# Side-chain replacements in a minibinder against a P-II family nitrogen regulator

The surface covered by the binder was a largely hydrophobic β-sheet face, together with its bordering loops, on a P-II family nitrogen regulator from Bacillota. The 73-residue minibinder met this face with its first two helices. All structures and effects on binding were computed rather than measured.

Target sequence: MKLLLIVLNKVELLDTLLERFMDNGIHGATILNSTGMARELAKSNHDLPIFGNLRYIIDPEREESKTIFIVLKDEQVEEAKKIVRDVVGDISKPDTAVIFTLPVLSAEGVDF

Starting binder sequence: SIERRVEGAKTIFRQLGSVFASAIKKGADKEKLKNTFQQIASQILEQLREDGASEEQLREARRVAEEGFALLN

Backbone model:
Amino acid sequence: MKLLLIVLNKVELLDTLLERFMDNGIHGATILNSTGMARELAKSNHDLPIFGNLRYIIDPEREESKTIFIVLKDEQVEEAKKIVRDVVGDISKPDTAVIFTLPVLSAEGVDF
Amino acid sequence: SIERRVEGAKTIFRQLGSVFASAIKKGADKEKLKNTFQQIASQILEQLREDGASEEQLREARRVAEEGFALLN
């Protein structure tokens, strides 16, 4: 058994990814959510008004990453990684996805 | 890119800490979840080292793991 951890930066693709997993017999994914990170200086704000010497940053809709946990049989790992690449595209590009594959030690190691 | 993998690891540590802390508050087995967190963090940190992360990057990732683990106490 392996534990597959996927940090999905393109959160809009989450539903598509989960559908593809389910279509290929991959079930029981657990999804973690990170919330609350503001992007201060990422909004250089050529569209923002500047009042006198005051410059302010409008916080756009917060981006969040989703972390997906999947316990897989060893033979499913490469197919699952292929599905991620098919859905997300070239993961070498920024803001796509990051994958870790970890060994699962015993039944008492991780509760899935 | 090792930089992206380090940032991904930090994201995992924060999210896992928050989720495990919530599960403990709802009655999950605290010691089991603490052990699970430590196993996952140790394995990710070792993979980052094998992937060529610098000592500074490893220290930063470990610091974030410790912050996530602290939520479980």

Every replacement was made in the binder, and each variant was compared with its parent, the best design at that point.

## 1. Phe13→Met

Phe13→Met, in the first helix, was predicted to weaken binding. Phe13 had made no persistent target contact, yet the variant could not be placed reliably. The ring may have supported the binder's own fold.

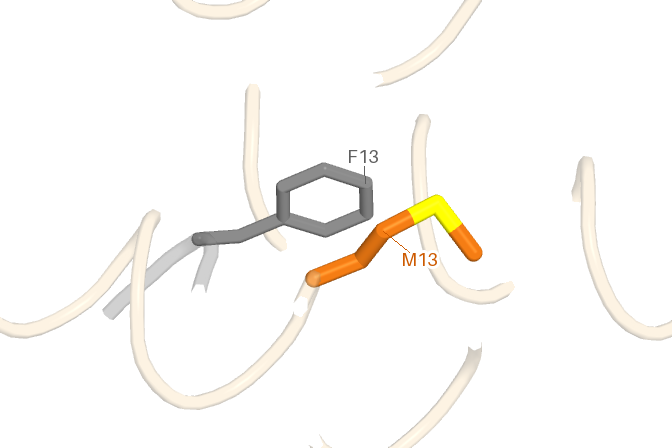
Phe13→Met, with the old side chain gray and the new one orange; target residues, blue in the close-ups, are too distant to appear here. In every panel, a dashed line is a polar contact in that particular model; only those that persist from model to model count as bonds in the text.

## 2. Arg4→Ala and Ala9→His

Together, Arg4→Ala and Ala9→His were expected to reduce affinity sharply, and the binding mode became uncertain. In the parent's first helix, Arg4 had hydrogen-bonded to target Thr96 and the backbone of Ile91, Lys93 and Ala97, while Ala9 lay against target Phe100. Alanine cannot supply that polar network, and histidine may have crowded the ring, but the effects were not separated.

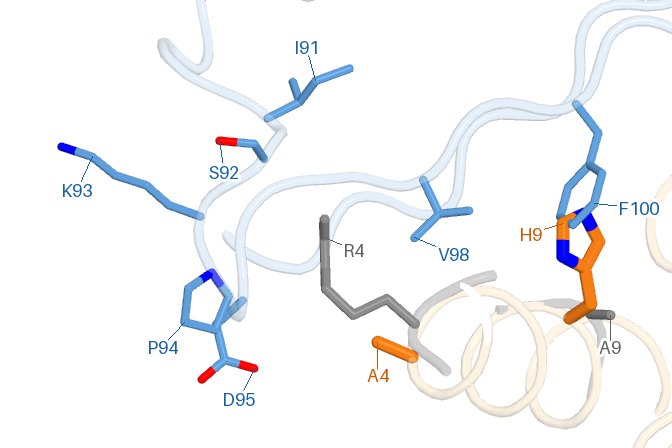
Arg4→Ala and Ala9→His, laid onto the parent's pose, near target Ile91 to Asp95, Val98 and Phe100.

## 3. Thr11→Tyr and Gln43→Phe

The pair Thr11→Tyr and Gln43→Phe was predicted to impair binding severely. Thr11, in the first helix, had rested on target Val7, and Gln43, in the second, on target Leu102 and Pro103. No dependable pose emerged, perhaps because one or both rings were too bulky.

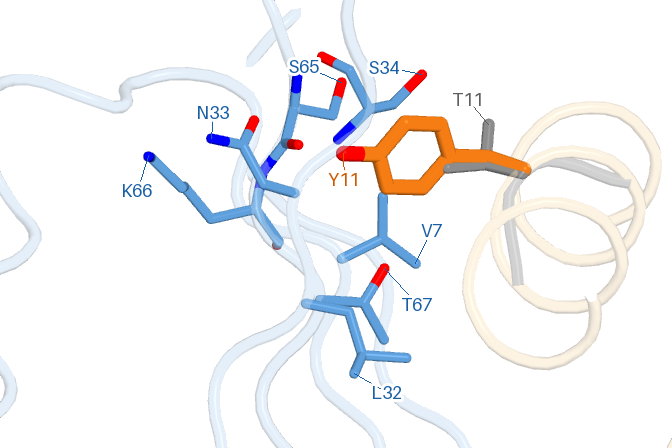
Thr11→Tyr, laid onto the parent's pose, among target Val7, Leu32 to Ser34 and Ser65 to Thr67.

## 4. Gly8→Ala and Val19→Tyr

Combining Gly8→Ala with Val19→Tyr was predicted to strengthen binding. Gly8 had only grazed target Val7 and Phe100, whereas alanine packed against Val7 and Val98. Further along the first helix, tyrosine kept valine's contact with target Leu32 and also reached Gly36, Ala38 and Phe69. Binder Ile40 additionally met target Leu102. Both replacements plausibly filled vacant space, and they were carried forward together.

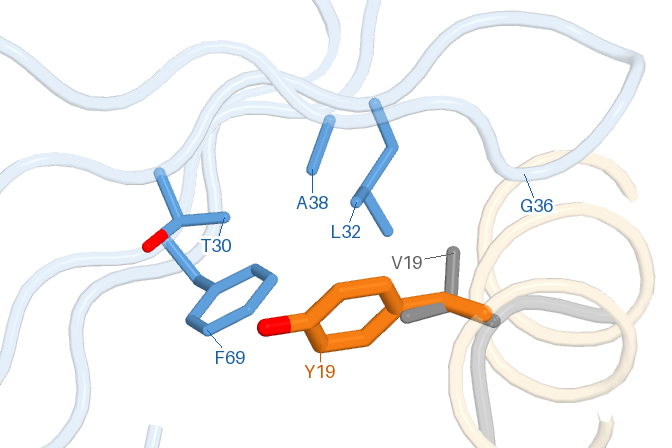
Val19→Tyr beside target Thr30, Leu32, Gly36, Ala38 and Phe69.

## 5. Leu48→Ile

Leu48→Ile was predicted to be neutral. Either isomer packed from the second helix onto target Phe100. Elsewhere, binder Lys32 gained a salt bridge to target Glu108 and binder Leu33 met target Val110, while binder Gln15 lost target Ser34. The parent was retained.

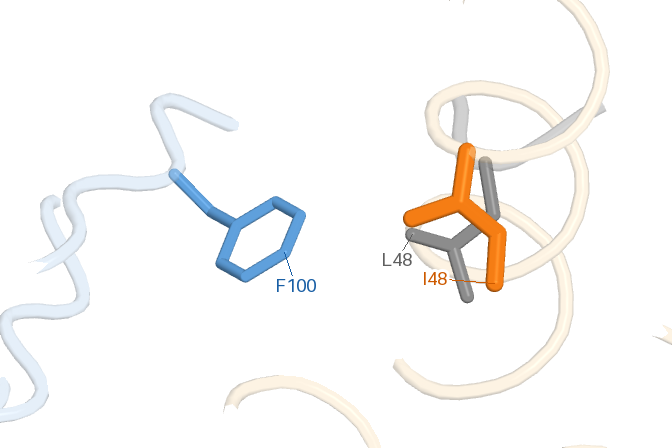
Leu48→Ile next to target Phe100.

## 6. Ser18→Thr and Thr36→Pro

With Ser18→Thr and Thr36→Pro, expected affinity was essentially unchanged, and neither was kept. Serine had brushed target Ser34 to Gly36, and threonine brushed only Ser34. Proline, in the second helix, firmed up a marginal contact with target Val110, but binder Tyr19 lost target Phe69, possibly offsetting the gain.

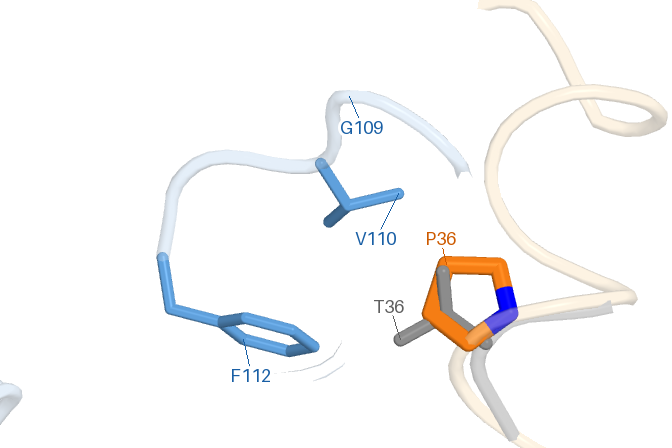
Thr36→Pro near target Gly109, Val110 and Phe112.

## 7. Tyr19→Met

The Tyr19→Met variant was inferior by the score. Methionine preserved packing with target Leu32 and Phe69 but not with Gly36 or Ala38. Binder Thr11 also lost target Val7, although binder Lys32 gained target Gly109. A broad ring apparently covered this patch better than a flexible chain.

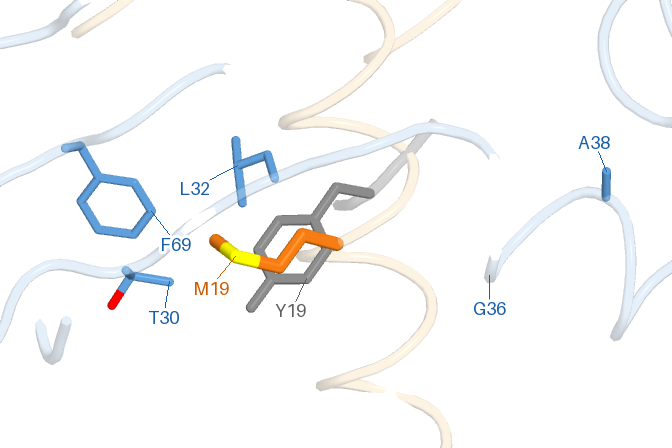
Tyr19→Met with target Thr30, Leu32, Gly36, Ala38 and Phe69.

## 8. Ala8→Lys and Ala9→Ser

Introducing Ala8→Lys and Ala9→Ser was predicted to be strongly deleterious, leaving no trustworthy pose. Ala8 had sat against target Val7 and Val98, and Ala9 had lightly touched target Phe100. A long, charged lysine probably suited that close hydrophobic site poorly, though serine may have contributed.

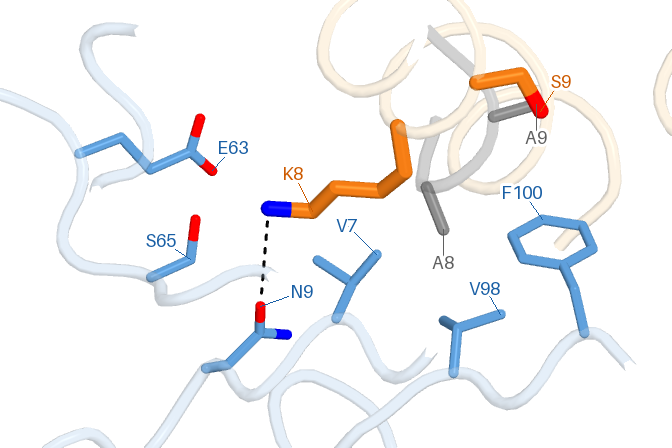
Ala8→Lys and Ala9→Ser near target Val7, Asn9, Glu63, Ser65, Val98 and Phe100.

## 9. Ile12→Leu and Leu16→Ile

Ile12→Leu with Leu16→Ile was predicted to weaken binding. Leu12 kept contact with target Leu5, Val7 and Phe100 and added Thr67. Position 16 remained marginal, skimming target Leu5 and Leu32 instead of Leu32 and Phe69, and binder Gln39 lost target Leu105. These shifts did not clearly explain the result, but side-chain branching may have mattered along this stretch of the first helix.

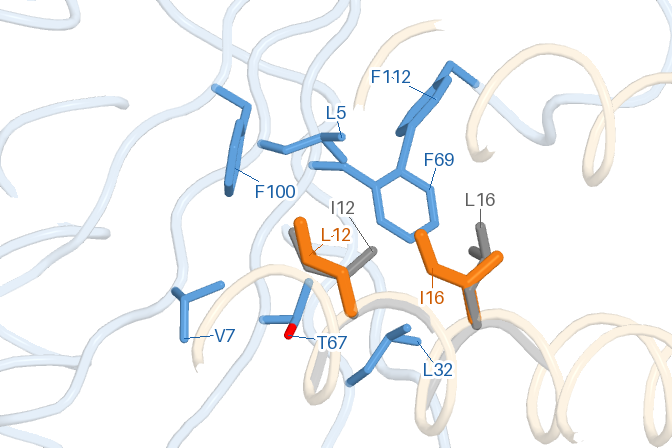
Ile12→Leu and Leu16→Ile among target Leu5, Val7, Leu32, Thr67, Phe69, Phe100 and Phe112.

## 10. Ser18→Gln

Ser18→Gln left predicted binding about the same and was not adopted. Where serine had only skirted the target, glutamine hydrogen-bonded to the backbone of target Thr35, and binder Thr36 gained packing with target Phe112. A hydrogen bond at the interface's edge may barely repay the displacement of water.

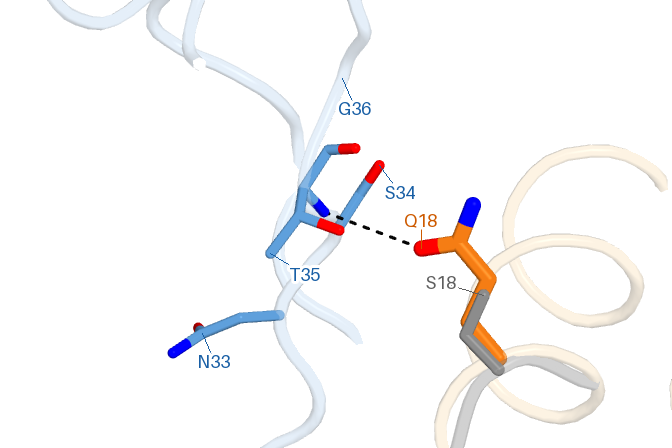
Ser18→Gln beside target Asn33, Ser34, Thr35 and Gly36.

## 11. Ala8→Val

A large reduction in affinity was expected for Ala8→Val. Alanine had nestled against target Val7 and Val98, but with valine the binder could not be positioned with confidence. Since even this modest hydrophobic enlargement was disfavored, the site probably had room for little more than a methyl group.

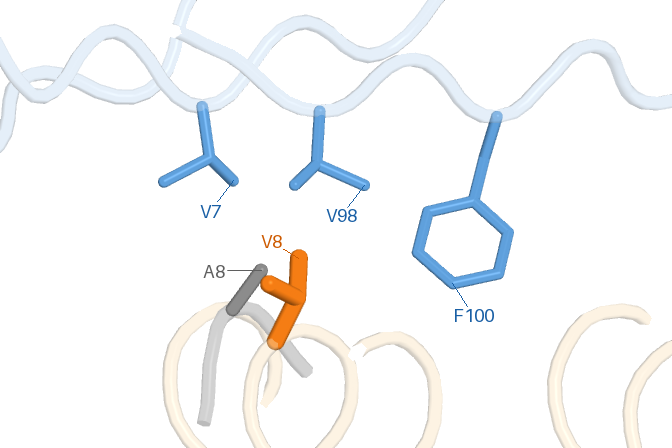
Ala8→Val facing target Val7, Val98 and Phe100.

## 12. Phe20→Leu

For Phe20→Leu, the predicted effect was neutral. Neither residue held a lasting target contact from this first-helix position, and new packing of binder Leu16 against target Leu32 brought no evident benefit. The parent kept phenylalanine.

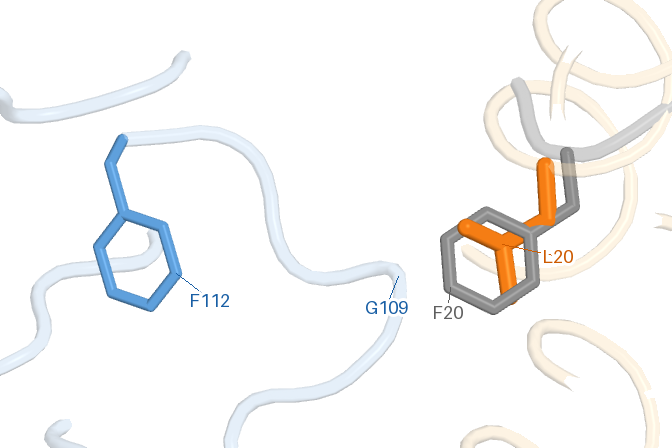
Phe20→Leu near target Gly109 and Phe112.

## 13. Ser18→Ala

Ser18→Ala was predicted to improve binding, and the variant became the parent. Like serine, alanine only brushed target Ser34, Thr35 and Gly36, so the contacts did not explain the gain. Alanine's high helix propensity and lack of a polar group to desolvate may together have distinguished it from serine, threonine and glutamine.

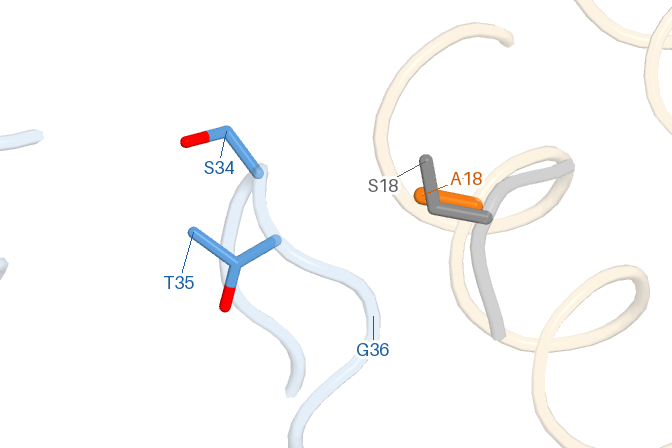
Ser18→Ala alongside target Ser34, Thr35 and Gly36.

## 14. Ser22→Phe

Ser22→Phe was expected to reduce affinity. Serine had packed from the first helix against target Gly36, whereas phenylalanine lay on target Met37. Binder Leu16 and Tyr19 gained target Leu32 and Thr30, respectively, but binder Gln15 lost target Asn33. The larger side chain may have disturbed the close approach to Gly36.

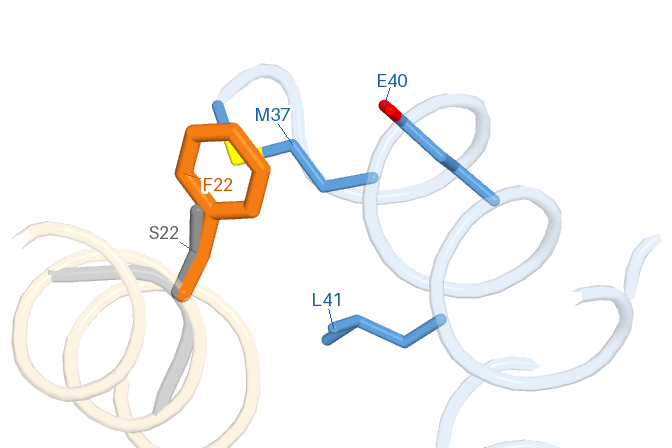
Ser22→Phe, with the parent laid onto the new pose, near target Met37, Glu40 and Leu41.

## 15. Thr36→Ile and Gln47→Ile

The second-helix replacements Thr36→Ile and Gln47→Ile were predicted to impair binding. Position 36 stayed in only glancing contact around target Val110, and binder Leu16 gained target Leu32. Gln47 had hydrogen-bonded to the backbone of target Thr101, whereas isoleucine packed on target Phe100. Leaving that strand's backbone without its partner was a plausible, though not isolated, cause.

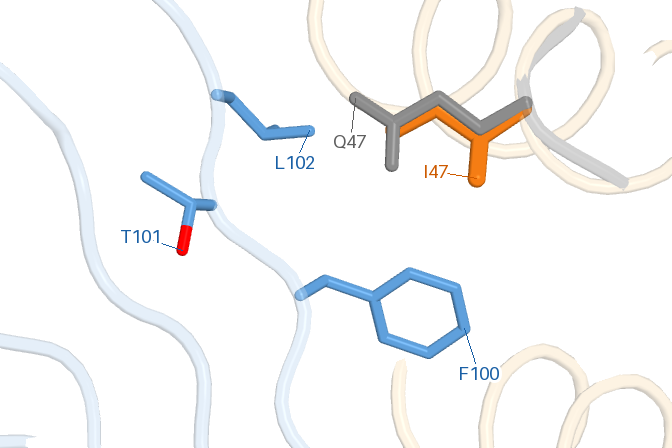
Gln47→Ile beside target Phe100, Thr101 and Leu102.

## 16. Ser22→Phe and Gln47→Ile

Pairing Ser22→Phe with Gln47→Ile was predicted to weaken binding greatly. Phe22 gave up serine's contact with target Gly36 and found no stable alternative. Ile47 again exchanged the hydrogen bond to target Thr101 for packing on Phe100. The decline exceeded that for Ser22→Phe alone, suggesting that Gln47→Ile added a cost of its own.

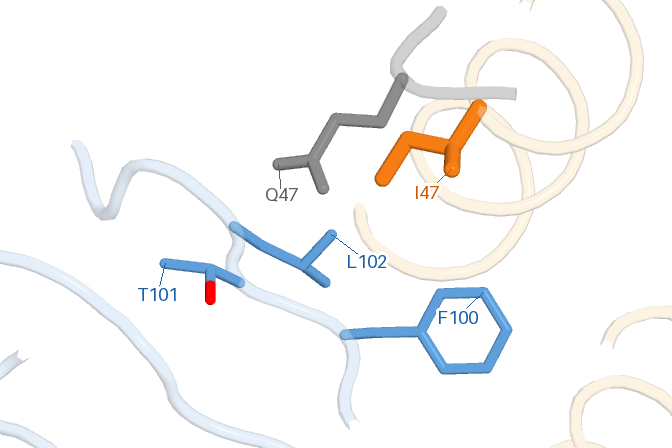
Gln47→Ile in this variant, with target Phe100, Thr101 and Leu102.

## The final design and the target's preferences

The best design came from trial 13 and carried Gly8→Ala, Ser18→Ala and Val19→Tyr. It was far superior to the starting design by the score, and its interface was modelled with confidence.

Final binder sequence: SIERRVEAAKTIFRQLGAYFASAIKKGADKEKLKNTFQQIASQILEQLREDGASEEQLREARRVAEEGFALLN

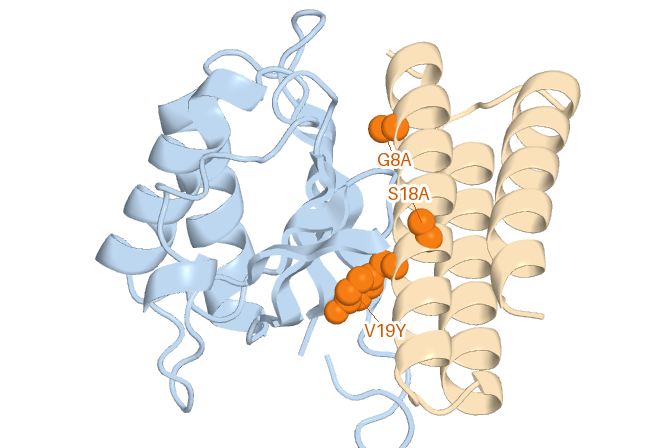
The final complex, with the target pale blue, the binder pale orange and the side chains that differ from the start as orange spheres.

The predictions favored a closely fitted hydrophobic center. Binder Ala8, Thr11 and Ile12 covered target Val7 and its neighbors, while binder Ile40, Ile44 and Leu48 covered the patch around target Phe100 and Leu102. Binder position 19 favored a broad aromatic side chain over target Leu32, Ala38 and Phe69, and positions 18 and 22 favored small ones beside target Gly36.

Around this center, the modelled interface relied on polar side chains that reached the target's backbone: binder Arg4 to the Ile91–Ala97 segment, Arg5 to Ile99, Gln15 to Ser65 and Thr67, and Gln47 to Thr101. Arg4 and Gln47 were replaced only in pairs, and Arg5 and Gln15 were untested.

Leucine at binder position 20 and isoleucine at 48 were tolerated. The predictions argued against side chains larger than alanine at position 8, phenylalanine at 22 and methionine at 13 or 19. Less certainly, they disfavored adding rings at 11 and 43, swapping the isomers at 12 and 16, and trading backbone hydrogen bonds for hydrophobic contact.